# A helical minibinder against a spore coat protein U domain

The binder covers a surface of β-strands and neighbouring loops on the spore coat protein U domain-containing protein of Adonisia turfae. Aromatic side chains lie across this surface, mixed with many acidic ones and several glycines. The binder is an 87-residue minibinder.

Target sequence: MKRYFVACSVLMLGAMVCWTPKAFADDSLDVPFDGVVYEQCLLSLVSSGQIEADGGGSMGYRFFADEGYGTPAQITADCNGPAVVTAAPPMQTAGPALSITGFQESFMAPVGTPLGGDTVFISPGLTQLNVGMAYDNQSPIPSGNYGFSVTVTATPN

Starting binder sequence: SVVEELLEEGKKLIDEVAGDDEDVRKVAEEVLETVINLYENGESLRSIFKKGILAVFRGKGKYNLDKEKARKLADAAVELIDIVRNN

The predicted pose of the binder on its target:
Amino acid sequence: MKRYFVACSVLMLGAMVCWTPKAFADDSLDVPFDGVVYEQCLLSLVSSGQIEADGGGSMGYRFFADEGYGTPAQITADCNGPAVVTAAPPMQTAGPALSITGFQESFMAPVGTPLGGDTVFISPGLTQLNVGMAYDNQSPIPSGNYGFSVTVTATPN
Amino acid sequence: SVVEELLEEGKKLIDEVAGDDEDVRKVAEEVLETVINLYENGESLRSIFKKGILAVFRGKGKYNLDKEKARKLADAAVELIDIVRNN
Repeated sequence: MKRYFVACSVLMLGAMVCWTPKAFADDSLDVPFDGVVYEQCLLSLVSSGQIEADGGGSMGYRFFADEGYGTPAQITADCNGPAVVTAAPPMQTAGPALSITGFQESFMAPVGTPLGGDTVFISPGLTQLNVGMAYDNQSPIPSGNYGFSVTVTATPN
Repeated sequence: SVVEELLEEGKKLIDEVAGDDEDVRKVAEEVLETVINLYENGESLRSIFKKGILAVFRGKGKYNLDKEKARKLADAAVELIDIVRNN
């Protein structure tokens, strides 16, 4: 191959047209790249709530963590897209068993907004949420230490 | 009727809870109206309880009420809901 230097010299002289415009046009290729970004939410606990009895209301004995009694919990939802955040009814996790004849409700709202229902629609990014609860017990609540939990689920929309 | 009892007992309760506080009175009246409307629409007692309490929260935000007033309104809402439950 390098033994064709004389032929290359003749080609160099005979290839005085090798500088012809467009004869040596650049070659190009579009190289595709694909990827998938999955919709994701990350829920984090900021502070647990505290329940408080209603002080002996006329008809029943209730636990609250809401606008009037106790303290709502606070969480963050960090989603890369719009999402629906839902709060299940509270479930008792500790203390003497309470009557099943009551009602259990969960409440939620962005921080700085009054508590709303159990469902919040959120935008992409970080959202701080208050989570409240009510547990209506139709009979006197025995003395003891009580615990409840509310399961919060973020579903990408 | 349950509606007549709600109106009669509800008005007494509203006067007791609100006293001279017109903002608390307006919220309590909205709660009473909410409970009556939900009952007349055949809503479940659980739905009436939840939406009655939510009316208190909306009212607290609307009039920027403090926690003590919100507590009194929630107690009143539960008493109204108990009228439905006991009938």

At the start, binder helix 3 runs over the target's Phe103, Glu105 and Phe107 toward its Asp66 and Glu67. Helix 4 lies against the target's Gly68, Tyr69 and Arg62. Every structure here is computed, and every binding outcome is inferred from those structures rather than measured. Each round mutates the working design, meaning the best binder so far.

## Helix 3 and the acidic side chains facing it

Round 1 makes Gly61→His, and the predicted binding verdict is favorable. Glycine, on helix 3, only grazes the target's Pro114. Histidine rests against the target's Thr113 and Pro114 and hydrogen-bonds to its Glu67. Elsewhere, binder Phe49 gains contact with target Phe64, and binder Lys50 with target Phe107. A polar ring probably helps by reaching surface that glycine leaves uncovered. His61 joins the working design.

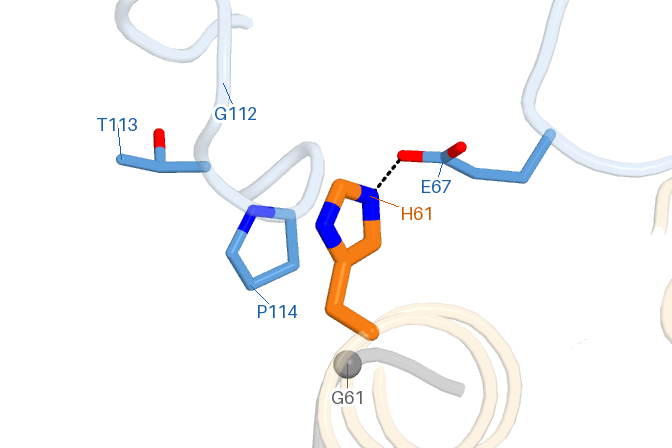
Gly61→His near target Glu67, Thr113 and Pro114, with the old side chain in gray, the new one in orange and target residues in blue. Throughout, dashed lines are the polar contacts of just the one model drawn; the text counts only contacts that most of the models share.

The short version for round 2, Lys50→Glu: likely much worse binding. This helix 3 lysine lies against the target's Glu105 and Phe107 and forms salt bridges with its Glu105 and Asp118. With glutamate, the binder has no reliable modelled placement. Repulsion is the natural inference, since an acid now faces acids. Lys50 stays.

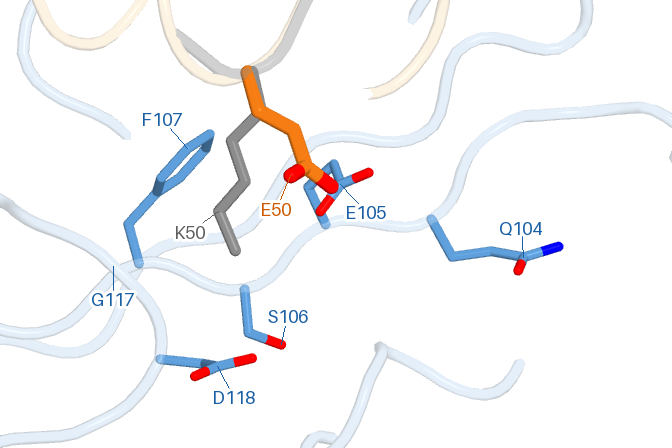
Lys50→Glu, overlaid on the earlier design's pose, with target Glu105, Phe107 and Asp118.

Applied together in round 3, Arg46→Glu and Lys60→Glu are predicted to be highly detrimental to binding. Both sit on helix 3. Arg46 touches the target's Phe103, hydrogen-bonds to its Gln104 backbone and pairs with its Glu105, while Lys60 pairs with target Glu67. The variant cannot be placed with confidence. Each mutation plausibly turns attraction into repulsion, but this round cannot divide the blame. Neither is kept.

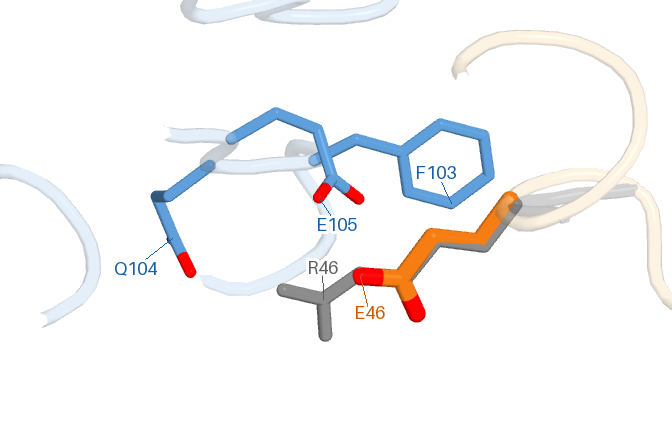
Arg46→Glu, superimposed on the earlier pose, with target Phe103, Gln104 and Glu105.

Looking at Lys51→Gln in round 4, the computed verdict is neutral. Although this position is on helix 3, neither side chain keeps a lasting contact with the target. Neighbouring binder Lys50 loses its salt bridge to target Glu105 and its contact with target Phe107, at no evident cost. The working design retains Lys51.

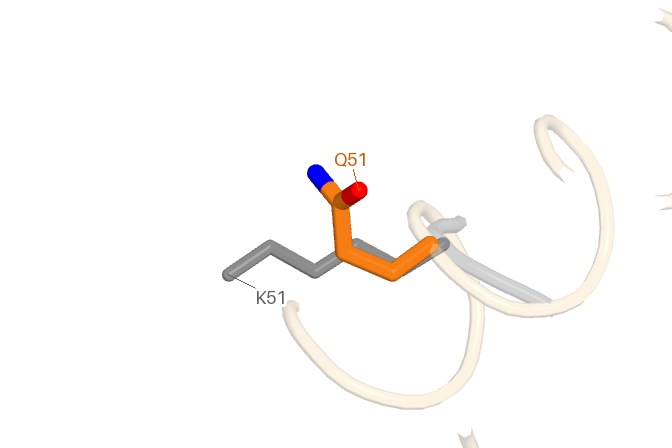
Lys51→Gln, with no target residue near enough to draw.

Round 5 tries Lys60→Asn, and the short version is that much weaker binding is expected. Lysine lies along the target's Glu67 and pairs with its charge, whereas the shorter, neutral asparagine hardly reaches it. The hydrogen bond from binder His61 to that glutamate also disappears, as do the contacts of binder Phe49 with target Asp136 and binder Lys50 with target Phe107. Length and positive charge may both matter beside this acidic loop. Lys60 stays.

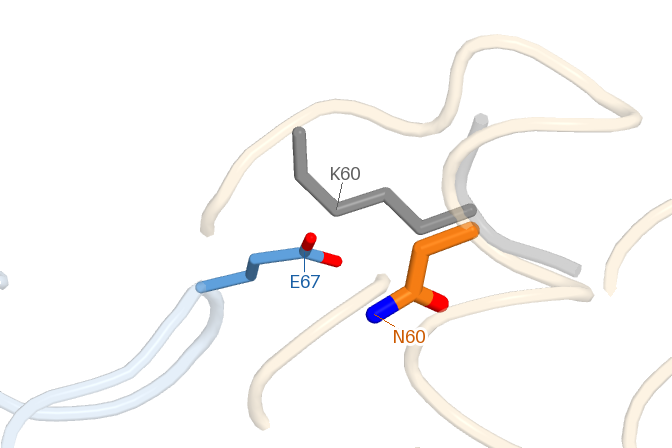
Lys60→Asn beside target Glu67.

## Helix 4 and the loop around target Gly68

In round 6, Arg46→Lys with Arg71→Ala is predicted to be very damaging to binding. Arg71, on helix 4, forms a salt bridge with the target's Glu52, hydrogen-bonds to its Gly68 backbone and leans on its Tyr69. Alanine cannot supply those polar interactions, while lysine at binder position 46 keeps the charge but offers fewer hydrogen-bond donors. No dependable complex emerges, and the effects cannot be separated. Both arginines remain.

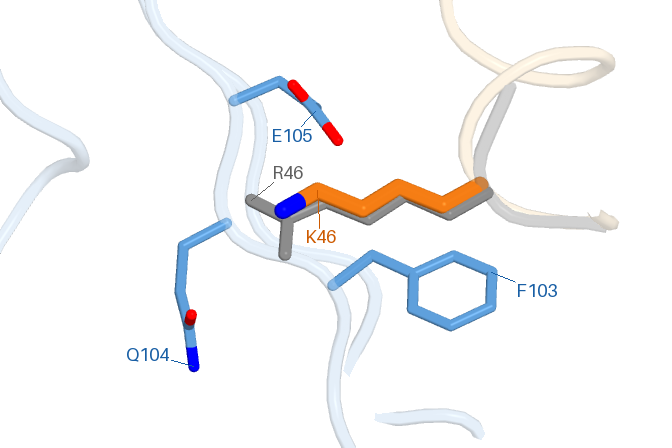
Arg46→Lys, laid over the earlier pose, with target Phe103, Gln104 and Glu105.

For Ala70→Met with Asn86→Asp in round 7, the modelled verdict is strongly unfavorable. On helix 4, Ala70 just brushes the target's Glu67 and Gly68, and Asn86 has no persistent partner. The variant's position on the target is uncertain. Methionine may crowd the loop, or aspartate may add unwelcome charge near an acidic surface. Both are dropped.

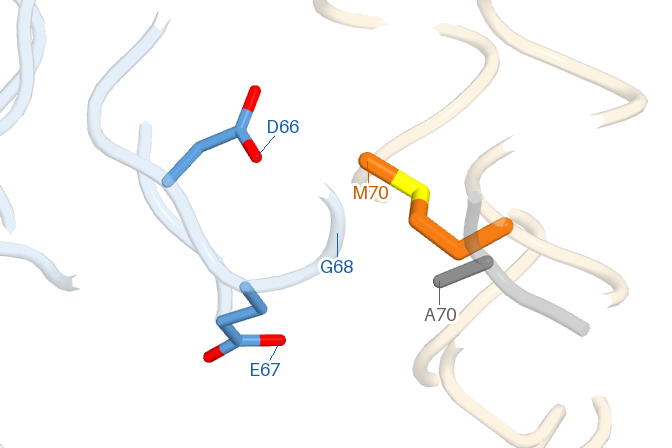
Ala70→Met near target Asp66, Glu67 and Gly68.

## The strand carrying target Phe103 and Phe107

The short version for Leu54→Asn, round 8: a large predicted loss of binding. Leucine on helix 3 covers the target's Phe107 and Gly116, and the asparagine variant finds no convincing bound arrangement. A phenyl ring offers an amide little in exchange for the water it must shed, so this site probably needs a nonpolar side chain. Leu54 is retained.

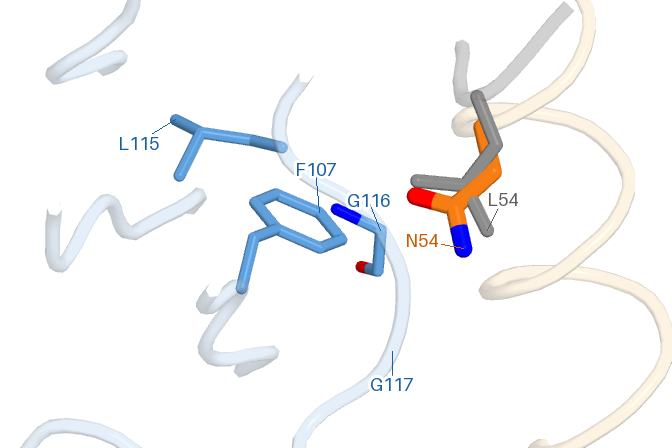
Leu54→Asn with target Phe107, Leu115, Gly116 and Gly117.

Applied alone in round 9, Arg46→Glu is predicted to be severely detrimental to binding. Again there is no trustworthy placement from which to read new contacts. This mutation is therefore enough to cause a loss like that in round 3, probably because it puts a negative charge beside the target's Glu105, where arginine makes a salt bridge. The working design is unchanged.

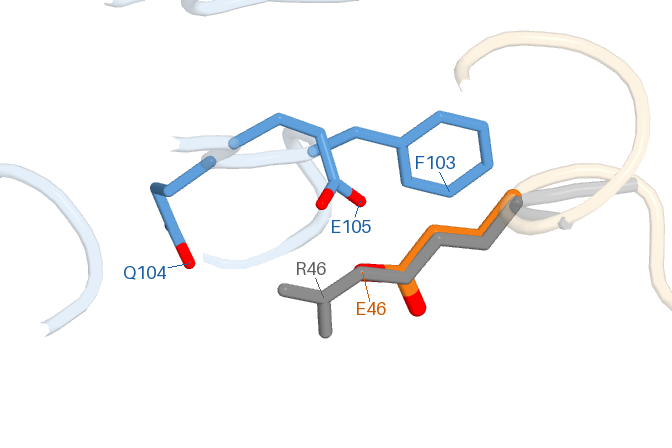
Arg46→Glu, mapped onto the earlier pose, beside target Phe103, Gln104 and Glu105.

Looking at Phe57→Tyr in round 10, the predicted verdict is favorable. This helix 3 ring sits among the target's Asp66, Glu67, Phe107 and Leu115. Tyrosine preserves those contacts and adds a hydrogen bond to target Asp66. The site is partly nonpolar and partly acidic, which seems to suit a ring tipped with a hydroxyl. Tyr57 is carried forward with His61.

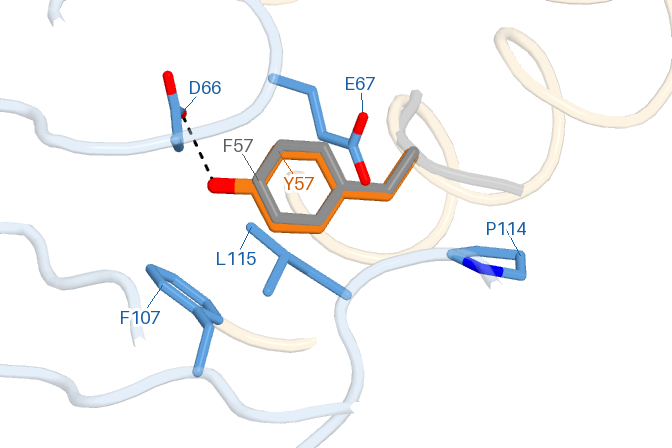
Phe57→Tyr among target Asp66, Glu67, Phe107 and Leu115.

Round 11 combines Arg46→Gln with Ala70→Thr, and in short, binding is expected to be far worse. Glutamine cannot form arginine's salt bridge with target Glu105, and threonine puts a branched side chain where alanine skims the target's Glu67 and Gly68. The modelled complex is too uncertain to show which matters. Neither mutation is adopted from this round.

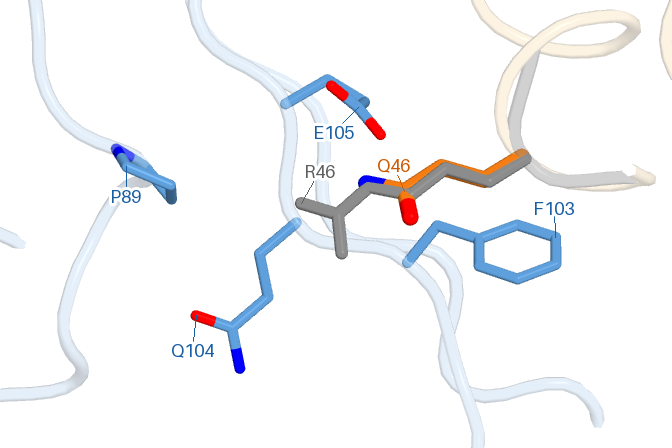
Arg46→Gln, overlaid on the earlier pose, with target Pro89, Phe103, Gln104 and Glu105.

## Helix 1, behind the contact face

In round 12, Val17→Ala is predicted to be neutral for binding. Neither valine nor alanine at this helix 1 position engages the target consistently, so trimming the side chain appears to remove nothing from the interface. Val17 stays.

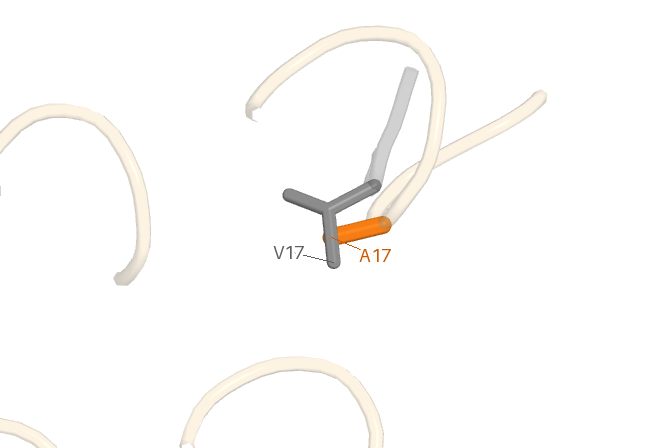
Val17→Ala, with no target residue within drawing distance.

## The aromatic surface beneath helices 3 and 4

For Leu54→Ile with Arg58→Glu in round 13, the computed verdict is favorable. Isoleucine covers the target's Phe107 and Gly116 as leucine does, in keeping with a nonpolar preference there. One turn along helix 3, glutamate only grazes target Pro114, as arginine does. Binder Phe49 loses contact with target Phe64, and binder Lys50 with target Phe107. The contacts do not explain the gain, and neither mutation can be credited alone. Both enter the working design.

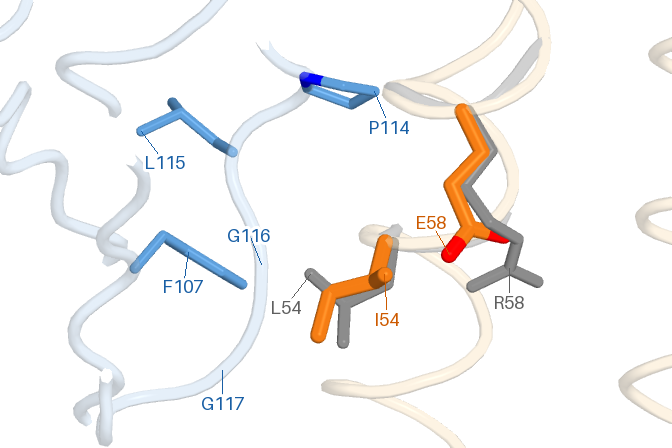
Leu54→Ile and Arg58→Glu with target Phe107, Pro114 and Gly116.

The short version for round 14, Arg46→Gln with Ala74→Ile: better predicted binding. Glutamine stays against the target's Phe103 and Glu105. It trades the salt bridge for a hydrogen bond to that glutamate and gives up the bond to the target's Gln104 backbone. On helix 4, isoleucine reaches the target's Phe64 and Tyr69, where alanine makes no lasting contact, and binder Phe49 regains target Phe64.

Both mutations are kept. The added nonpolar packing is a plausible source of the gain, though Ile74 is not tested alone. A positive charge at binder position 46 is evidently dispensable in this setting. That casts suspicion on Thr70 in round 11, although the two backgrounds differ.

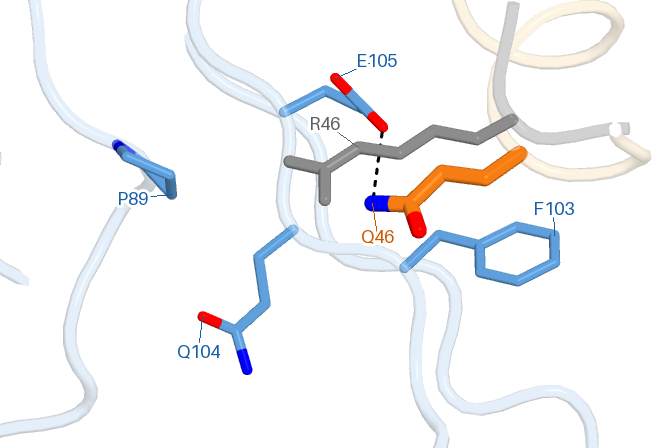
Arg46→Gln with target Pro89, Phe103, Gln104 and Glu105.

Applied to this binder in round 15, Phe49→Lys and Tyr57→Trp are predicted to be strongly detrimental. Phe49, on helix 3, spans the target's Phe64, Phe103, Glu105, Ala134 and Asp136, of which lysine keeps only Phe103. Tryptophan still touches the target's Asp66 and Phe107, but loses the hydrogen bond and the contacts with its Glu67 and Leu115. The binder shifts, taking its Leu45 and Gln46 off target Phe103, and its Gln46 off target Glu105. A charge in an aromatic patch and an oversized ring could each contribute. Both are discarded.

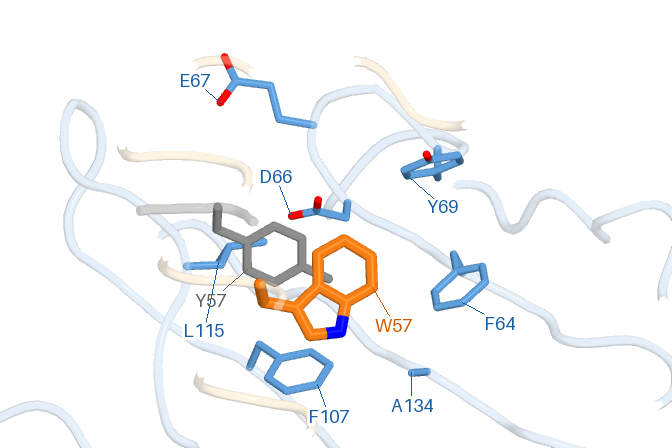
Tyr57→Trp with target Asp66, Glu67, Phe107 and Leu115.

Looking at Tyr57→Leu with His61→Tyr in round 16, the predicted verdict is heavily unfavorable. Leucine still meets the target's Asp66 and Leu115, but lacks the hydrogen bond and no longer reaches its Glu67 or Phe107. Tyr61 lies along target Gly112, Thr113 and Pro114, hydrogen-bonding to the Gly112 backbone instead of target Glu67. Binder Arg71 also loses its packing against target Gly68. Together the mutations seem to loosen the hold on the acidic loop, and Tyr57 and His61 remain.

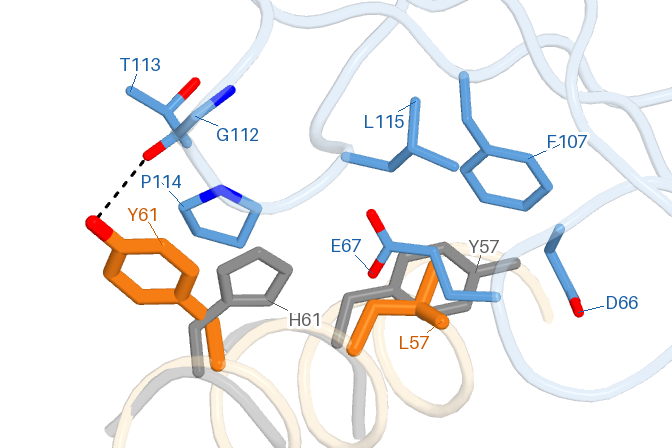
Tyr57→Leu and His61→Tyr with target Asp66, Glu67, Phe107, Gly112 and Pro114.

Round 17 pairs Leu45→Phe with Lys50→Ala, both on helix 3, and the short version is worse expected binding. Phenylalanine meets target Phe103 as leucine does, gaining no new partner. Alanine still touches the target's Glu105, but gives up the salt bridges to its Glu105 and Asp118 and a hydrogen bond to its Ser106 backbone. Binder Phe49 also loses contact with target Asp136, and binder Arg85 its hydrogen bond to target Gln138. The missing lysine is the more obvious explanation, though it is not isolated. Neither mutation is kept.

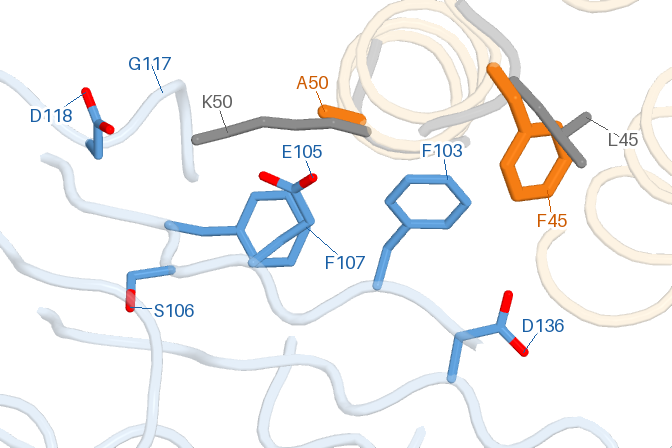
Leu45→Phe and Lys50→Ala with target Phe103, Glu105, Ser106 and Asp118.

## The whole interface

The best design is the working design from round 14, carrying Arg46→Gln, Leu54→Ile, Phe57→Tyr, Arg58→Glu, Gly61→His and Ala74→Ile. It is predicted to bind far better than the starting design, and its interface is modelled with confidence.

Final binder sequence: SVVEELLEEGKKLIDEVAGDDEDVRKVAEEVLETVINLYENGESLQSIFKKGIIAVYEGKHKYNLDKEKARKLIDAAVELIDIVRNN

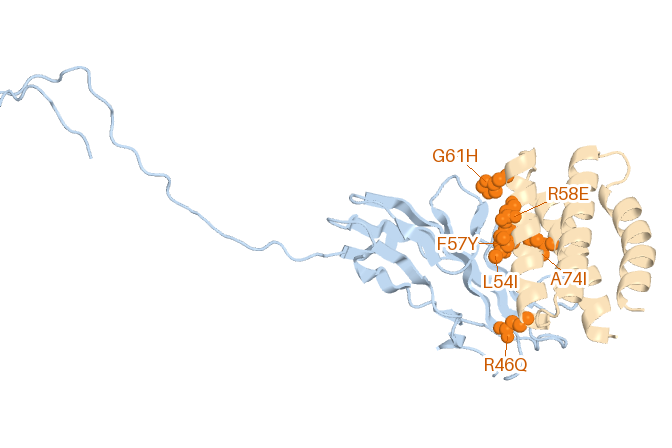
The final complex, with the target in pale blue, the binder in pale orange and side chains that differ from the start as orange spheres.

The predictions favor a nonpolar centre over the target's aromatic rings. Binder Leu45 and Phe49 cover target Phe103, binder Ile53 and Ile54 cover target Phe107, and binder Ile74 reaches target Phe64 and Tyr69. Beside the acidic loop they favor rings that can hydrogen-bond, with binder Tyr57 meeting target Asp66 and binder His61 meeting target Glu67. These two are the gains traced to single mutations.

Around that centre, the predictions favor long, positive side chains at binder positions 50 and 60, and possibly 71, facing the target's carboxylates. Binder position 46 accepts arginine, or glutamine in the company of Ile74. The clearest things to avoid on the binder are glutamate at 46 or 50 and a short polar side chain at 54 or 60. On the weaker evidence of paired mutations, the predictions also favor keeping position 70 small, position 49 aromatic, and tyrosine rather than leucine or tryptophan at 57.